Editing a minibinder against a TetR/AcrR family regulator

Target, a TetR/AcrR family transcriptional regulator from Paracoccaceae: MAVGHHRKKRPDAVRAALLTAAEDLAREHGLRSVTMQAVSDAAGVTKGGLLHHYPNRDALLRGLFEAYIARLEHAIADLMIADETRFGRFTRAYIRATLDPVAMESEPASAGVLSAFMGDPGLRKRWYEWLASQEAMHAETDSALNLRIARLAADGFWFAQADGVPLEDERGLRGEILRLANPANR

Starting design, a minibinder of 66 residues: GLTAFELFRNFQMEIIGPGITPETAAQHKIVAKLYKAYKKDPDNEEIKDKVKEEIKIGFEIVKKQQ

The predicted pose of the binder on its target:
Amino acid sequence: MAVGHHRKKRPDAVRAALLTAAEDLAREHGLRSVTMQAVSDAAGVTKGGLLHHYPNRDALLRGLFEAYIARLEHAIADLMIADETRFGRFTRAYIRATLDPVAMESEPASAGVLSAFMGDPGLRKRWYEWLASQEAMHAETDSALNLRIARLAADGFWFAQADGVPLEDERGLRGEILRLANPANR
Amino acid sequence: GLTAFELFRNFQMEIIGPGITPETAAQHKIVAKLYKAYKKDPDNEEIKDKVKEEIKIGFEIVKKQQ
């Protein structure tokens, strides 16, 4: 049998493995479990290798957060570009990207990981700064009160879902939240 | 080099920035379909190359609209 024909690992592949390990730890055991040692162990990377990419825990957590945001932005853009109706387009994409498991199926960044970030005051602040920037960017199409209410409701929904808080009639509630962003409600 | 994900995301940001048009939306749909196939088989260099080529076409479309 020919010896491993796997592609040789590149620095970005190592970085991806480190971030995946950190994300799994955060989702399963909370953000406090994401330590330099735990991540290097879970990723199968030496501590020196980890330090080459992330010199400290704060850098690692920031990297994990930025990777999550990049994936969320990708999902939102995907949905917006496919949506022909400008009014409420960002809001509908936001709701679907954060509440619809299928929209995020190809990326492991789930509401559970976002909930873990909210346990860190610095990352929580970065999240709301990011969200404010998105709302400002899309203000022309998405500043109406019903759209803002829908986004707040979506935030409440994913946070409860991520913490395992039971929500009565989750499917119906998701449908009603998305209906608030329906262009017919202008 | 940039990864296929990073290139795709850059293309998306270029579309969102100058506005979404029927031509850029159509090209994005082509890229998105190939990217799904790439995600299912990430070691397939042929699919990866096709994703990158369609993204390059996408950037050319954006350039012509400017």

The site centered on a helical stretch of the target running from A70 to I81, where nonpolar side chains lay among charged ones and the ring of H74. The target's R10 and E107 sat in nearby loops. The binder faced the site mainly with the first two of its three helices. All structures were computed, and their effects on binding are estimates that no experiment has tested.

Step 1, R9H/I20V, was predicted to impair binding severely relative to the starting design. The binder's R9, on helix 1, had rested against the target's A70 and formed a salt bridge with its E73, while I20, in a binder loop, had touched the target's I81. The variant could not be placed reliably on the target. Histidine is shorter than arginine and mostly neutral, and valine has one carbon fewer than isoleucine, so either edit could have cost a contact.

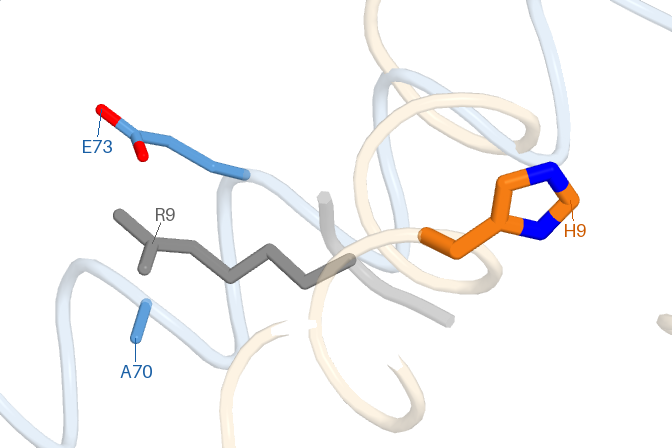
R9H laid onto the earlier design's pose near the target's A70 and E73, with the old side chain gray, the new one orange and target residues blue. Here and below, any dashes link polar atoms that lie close in one sampled model; only those that persist from model to model count as bonds in the text.

In step 2, F8R was predicted to impair binding greatly. F8, on binder helix 1, had lain against the target's H74, and without it the model found no dependable binding arrangement. A flexible, charged side chain was probably a poor substitute for a flat aromatic face beside the histidine ring.

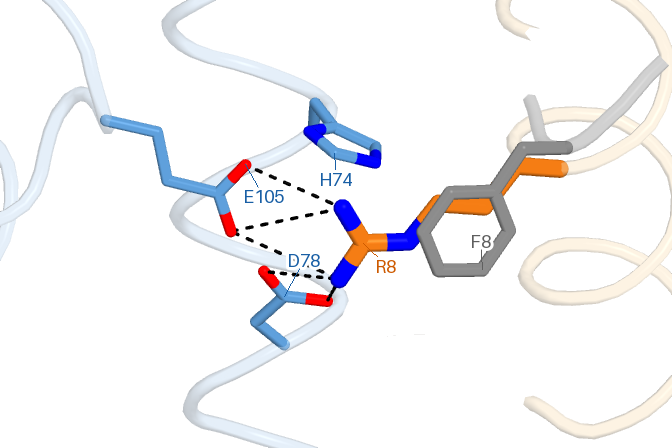
F8R with the target's H74, D78 and E105.

Step 3 introduced T3I/I15V, and predicted binding was badly impaired. T3, in the binder's opening loop, had only grazed the target's D12, whereas I15 on helix 1 had made a nonpolar contact with the target's I81. The variant's position was uncertain. Valine may have fallen short of I81, or isoleucine may have been ill suited to the polar surroundings of D12.

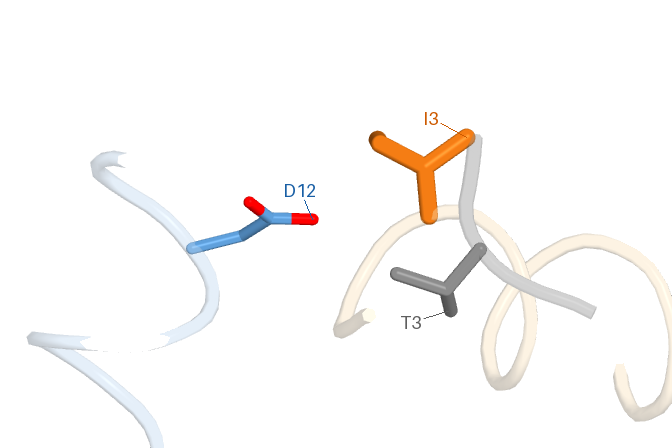
T3I laid onto the earlier design's pose, beside the target's D12.

F5Q/Q12Y, in step 4, was also predicted to impair binding heavily. On binder helix 1, F5 had covered the target's A70, R71 and H74. Q12 had hydrogen bonded to both the side chain and the backbone of H74, and had rested against the target's A77 and I81. No reliable complex emerged. The pair removed a broad nonpolar surface and put a bulky ring in place of a slim amide, and either could explain the loss.

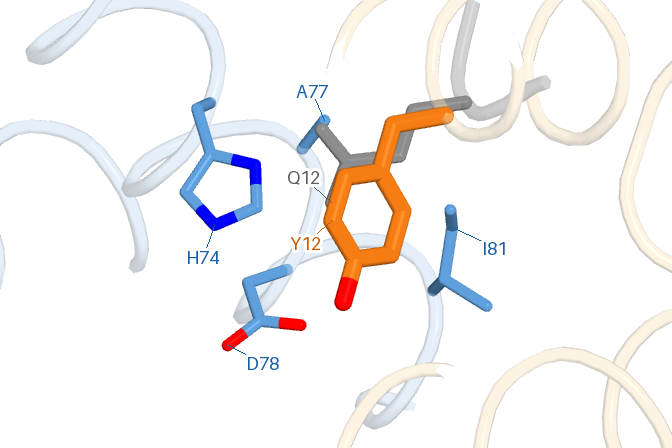
Q12Y laid onto the earlier design's pose, among the target's H74, A77, D78 and I81.

Step 5, Q12K/T24S, was predicted to impair binding. The binder's K12 kept glutamine's hydrogen bonds to the target's H74 and its packing, and added a salt bridge with the target's D78. Position 24, on binder helix 2, made no lasting target contact with either side chain. These contacts did not explain the decline. Partly burying a charged lysine may have cost more than the bridge returned, or serine may have unsettled helix 2.

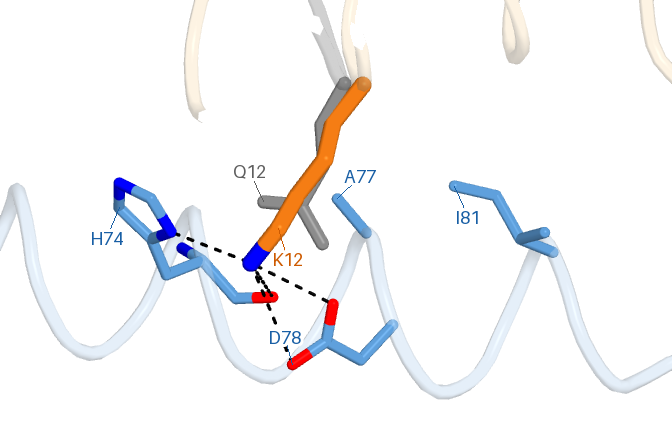
Q12K with the target's H74, A77, D78 and I81.

With F8S in step 6, the prediction was for greatly impaired binding. A small polar side chain replaced the binder's ring next to the target's H74, and the binder no longer docked convincingly. Serine presumably left much of that surface uncovered.

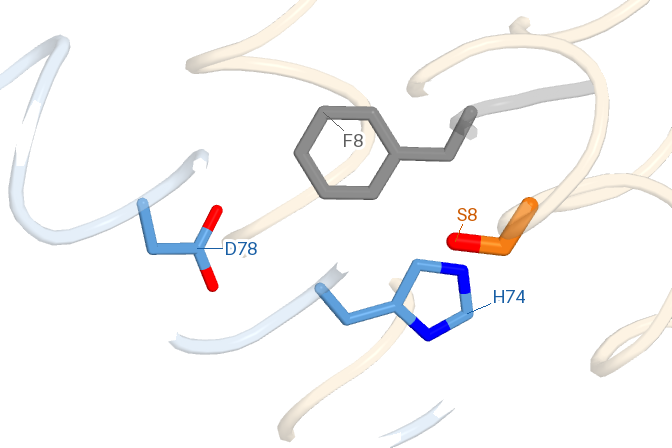
F8S with the target's H74 and D78.

Step 7 combined I20N/H28Y, which was predicted to impair binding sharply. H28, on binder helix 2, had hydrogen bonded to the target's D78 and lain against both D78 and I81, the residue that the binder's I20 also touched. The variant had no trustworthy placement. Asparagine brought a polar group to a nonpolar patch, and tyrosine may have been too long for the histidine's space, but their effects could not be separated.

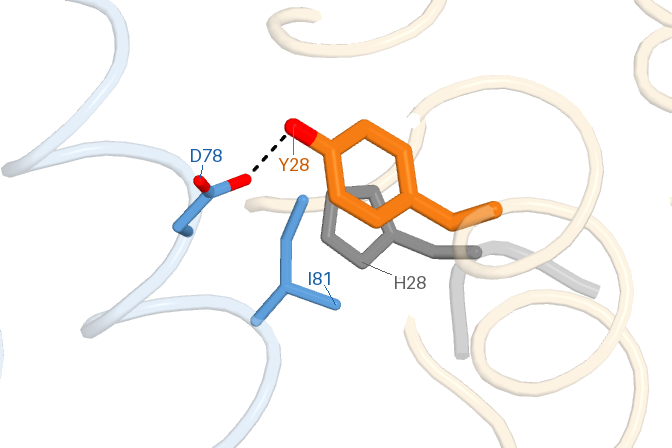
H28Y with the target's D78 and I81.

H28N alone, in step 8, was predicted to impair binding severely and again left the docking uncertain. Asparagine can mimic some hydrogen bonds of histidine, but it lacks the ring that had met the target's D78 and I81. With the tyrosine variant, this suggested that the binder needed the right size and shape here as well as a hydrogen bonding group.

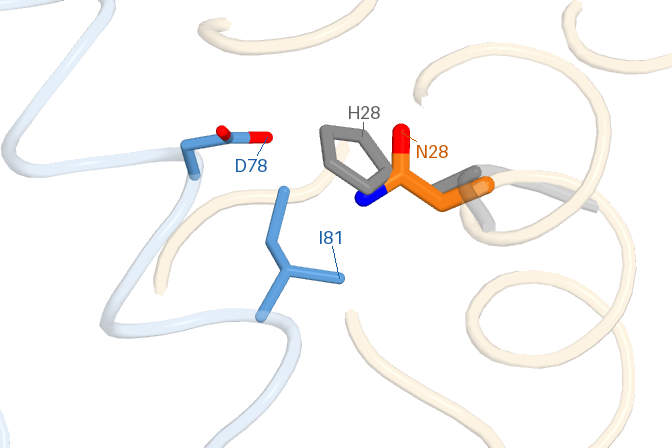
H28N laid onto the earlier design's pose, near the target's D78 and I81.

Step 9, K33D, was predicted to improve binding, and the variant replaced the starting design as the running best. Neither lysine nor aspartate at this position on binder helix 2 held a contact with the target, although the binder's I20 now reached the target's R89. The benefit was probably indirect, perhaps from reversing a charge on a lysine-rich helix or from a small shift in how the binder sat.

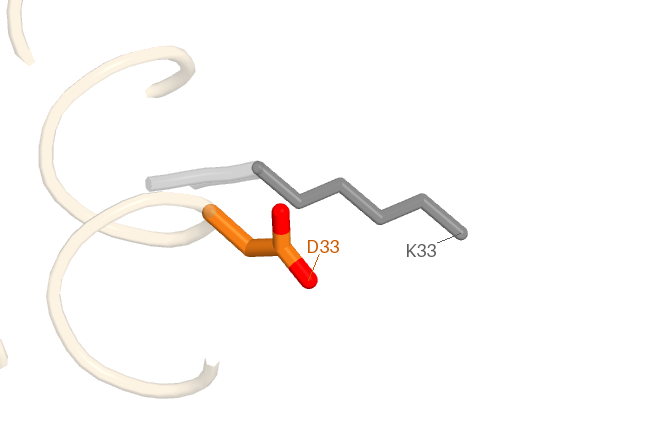
K33D, with no target residue close enough to be drawn.

Step 10 made F8L in that running best, and a large impairment of binding was predicted. Leucine kept the binder's position 8 nonpolar, yet it too gave no reliable complex. Since charged, small polar and aliphatic replacements had all fared poorly, the aromatic ring itself seemed to matter beside the target's H74.

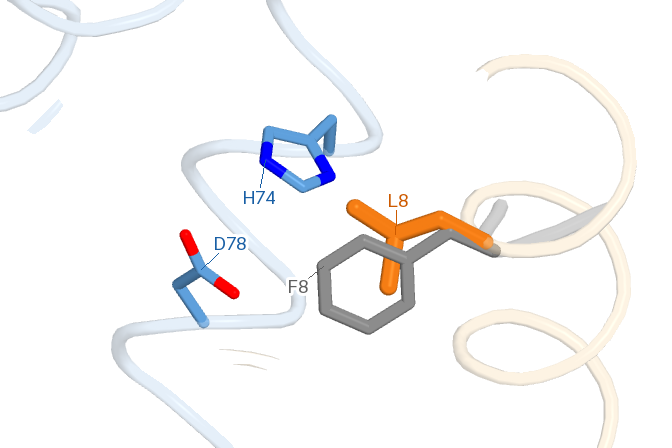
F8L laid onto the earlier design's pose, near the target's H74 and D78.

In step 11, A4L/K64A was predicted to improve binding, and both edits joined K33D in the running best. Position 4 on binder helix 1 and position 64 on helix 3 had no persistent target contacts before or after. Leucine and alanine both suit helices, so an effect on the binder's own fold was plausible, but the contacts offered no explanation and neither edit was tested alone.

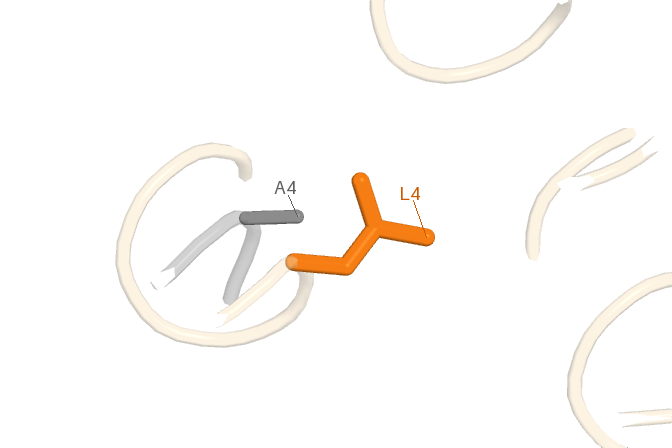
A4L, with no target residue near enough to be shown.

Step 12 brought P18A/Y38W and a predicted improvement in binding, so this pair was carried forward too. Position 18, at the end of binder helix 1, and position 38, on helix 2, both stayed out of regular contact with the target. Alanine may have relaxed the helix end, or tryptophan may have packed better within the binder, though both ideas remained conjecture.

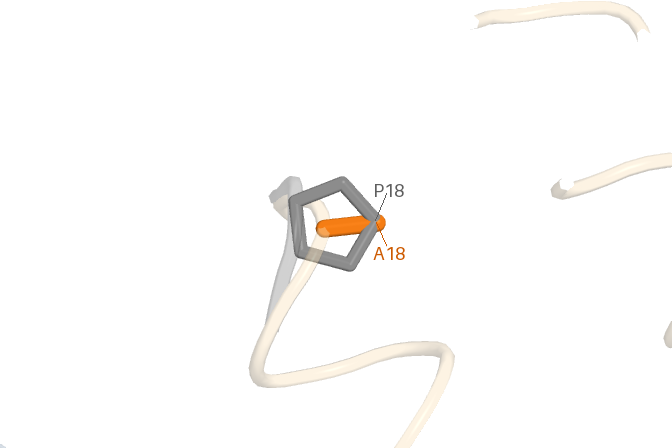
P18A, with no target residue within drawing range.

F5I/E6K, in step 13, was predicted to impair binding greatly. In the running best, the binder's F5 had touched the target's A70, R71, H74 and E107, and its E6 had brushed the target's R15. Neither new side chain held on to the target. The binder's Q12 lost its hydrogen bond to the backbone of H74, while Q12 and H28 each gained one to the target's D78. Isoleucine probably could not span the surface the ring had covered, and lysine may also have been repelled by R15.

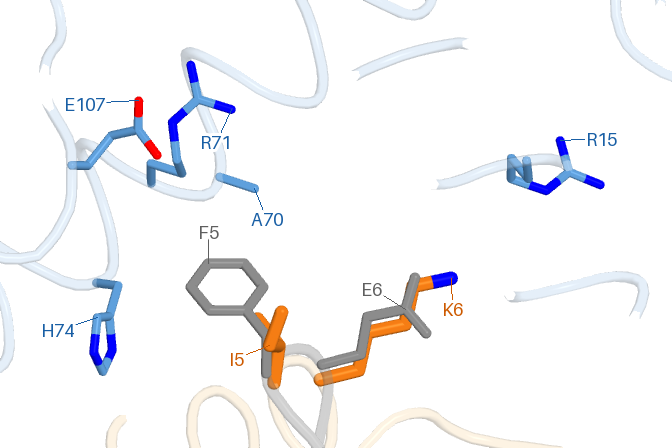
F5I/E6K with the target's R15, A70, R71, H74 and E107.

For step 14, F8A/Q12I, the model predicted severely impaired binding. The pair removed both the binder's ring beside the target's H74 and its amide that hydrogen bonded to that residue, and no credible complex formed. Given the earlier results at position 8, F8A might have been enough to cause this, leaving the share of Q12I unknown.

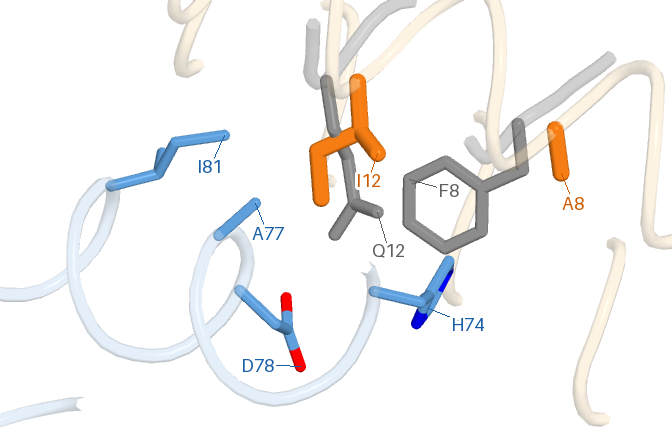
F8A/Q12I with the target's H74, A77, D78 and I81.

Step 15, Y35M/K39M, was predicted to impair binding heavily. From binder helix 2, Y35 had hydrogen bonded to the target's E107 and K39 had formed a salt bridge with it. Neither methionine, lacking the hydroxyl or the charge, kept a target contact. The binder's F5 also lost the target's A70 and R71, and its R9 lost A70, although Q12 and H28 gained hydrogen bonds to the target's D78. This suggested that the grip on E107 had helped keep helix 1 seated.

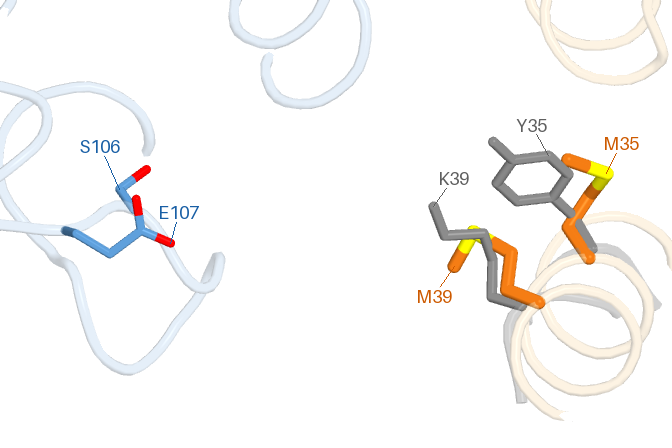
Y35M/K39M with the target's S106 and E107.

The best design overall came from step 12 and carried A4L/P18A/K33D/Y38W/K64A. Its predicted binding was greatly improved over the start, and its interface was modeled with confidence.

Final design: GLTLFELFRNFQMEIIGAGITPETAAQHKIVADLYKAWKKDPDNEEIKDKVKEEIKIGFEIVKAQQ

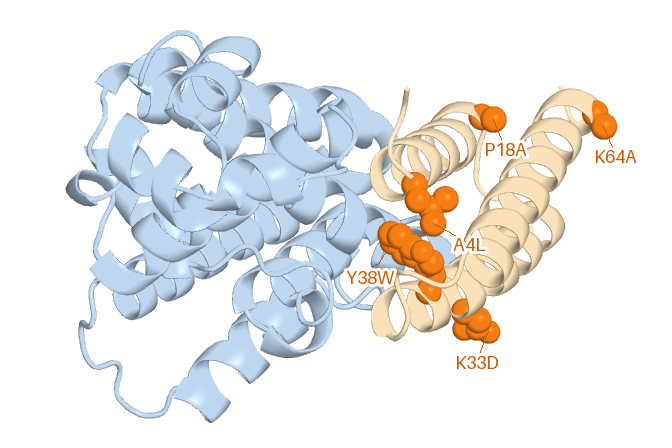
The final complex, with the target pale blue, the binder pale orange and the side chains that differ from the start as orange spheres.

The predictions favored a binder that surrounded the target's H74 with aromatic rings at positions 5 and 8 and a neutral hydrogen bonding glutamine at 12. They favored H28 against the target's D78 and I81, and isoleucines at 15, 16 and 20 over the nonpolar patch formed by its A77, M80 and I81. The target's acidic groups were met by the binder's R9 at E73, and by its Y35 and K39 at E107. The evidence was firmest for F8 and H28, which were edited singly; the others were edited only in pairs, and I16 not at all. The changes to avoid were those that shrank these side chains or altered their chemistry, even when a new salt bridge or hydrogen bond appeared. All the predicted gains came from edits outside direct contact, with the interface residues left in place.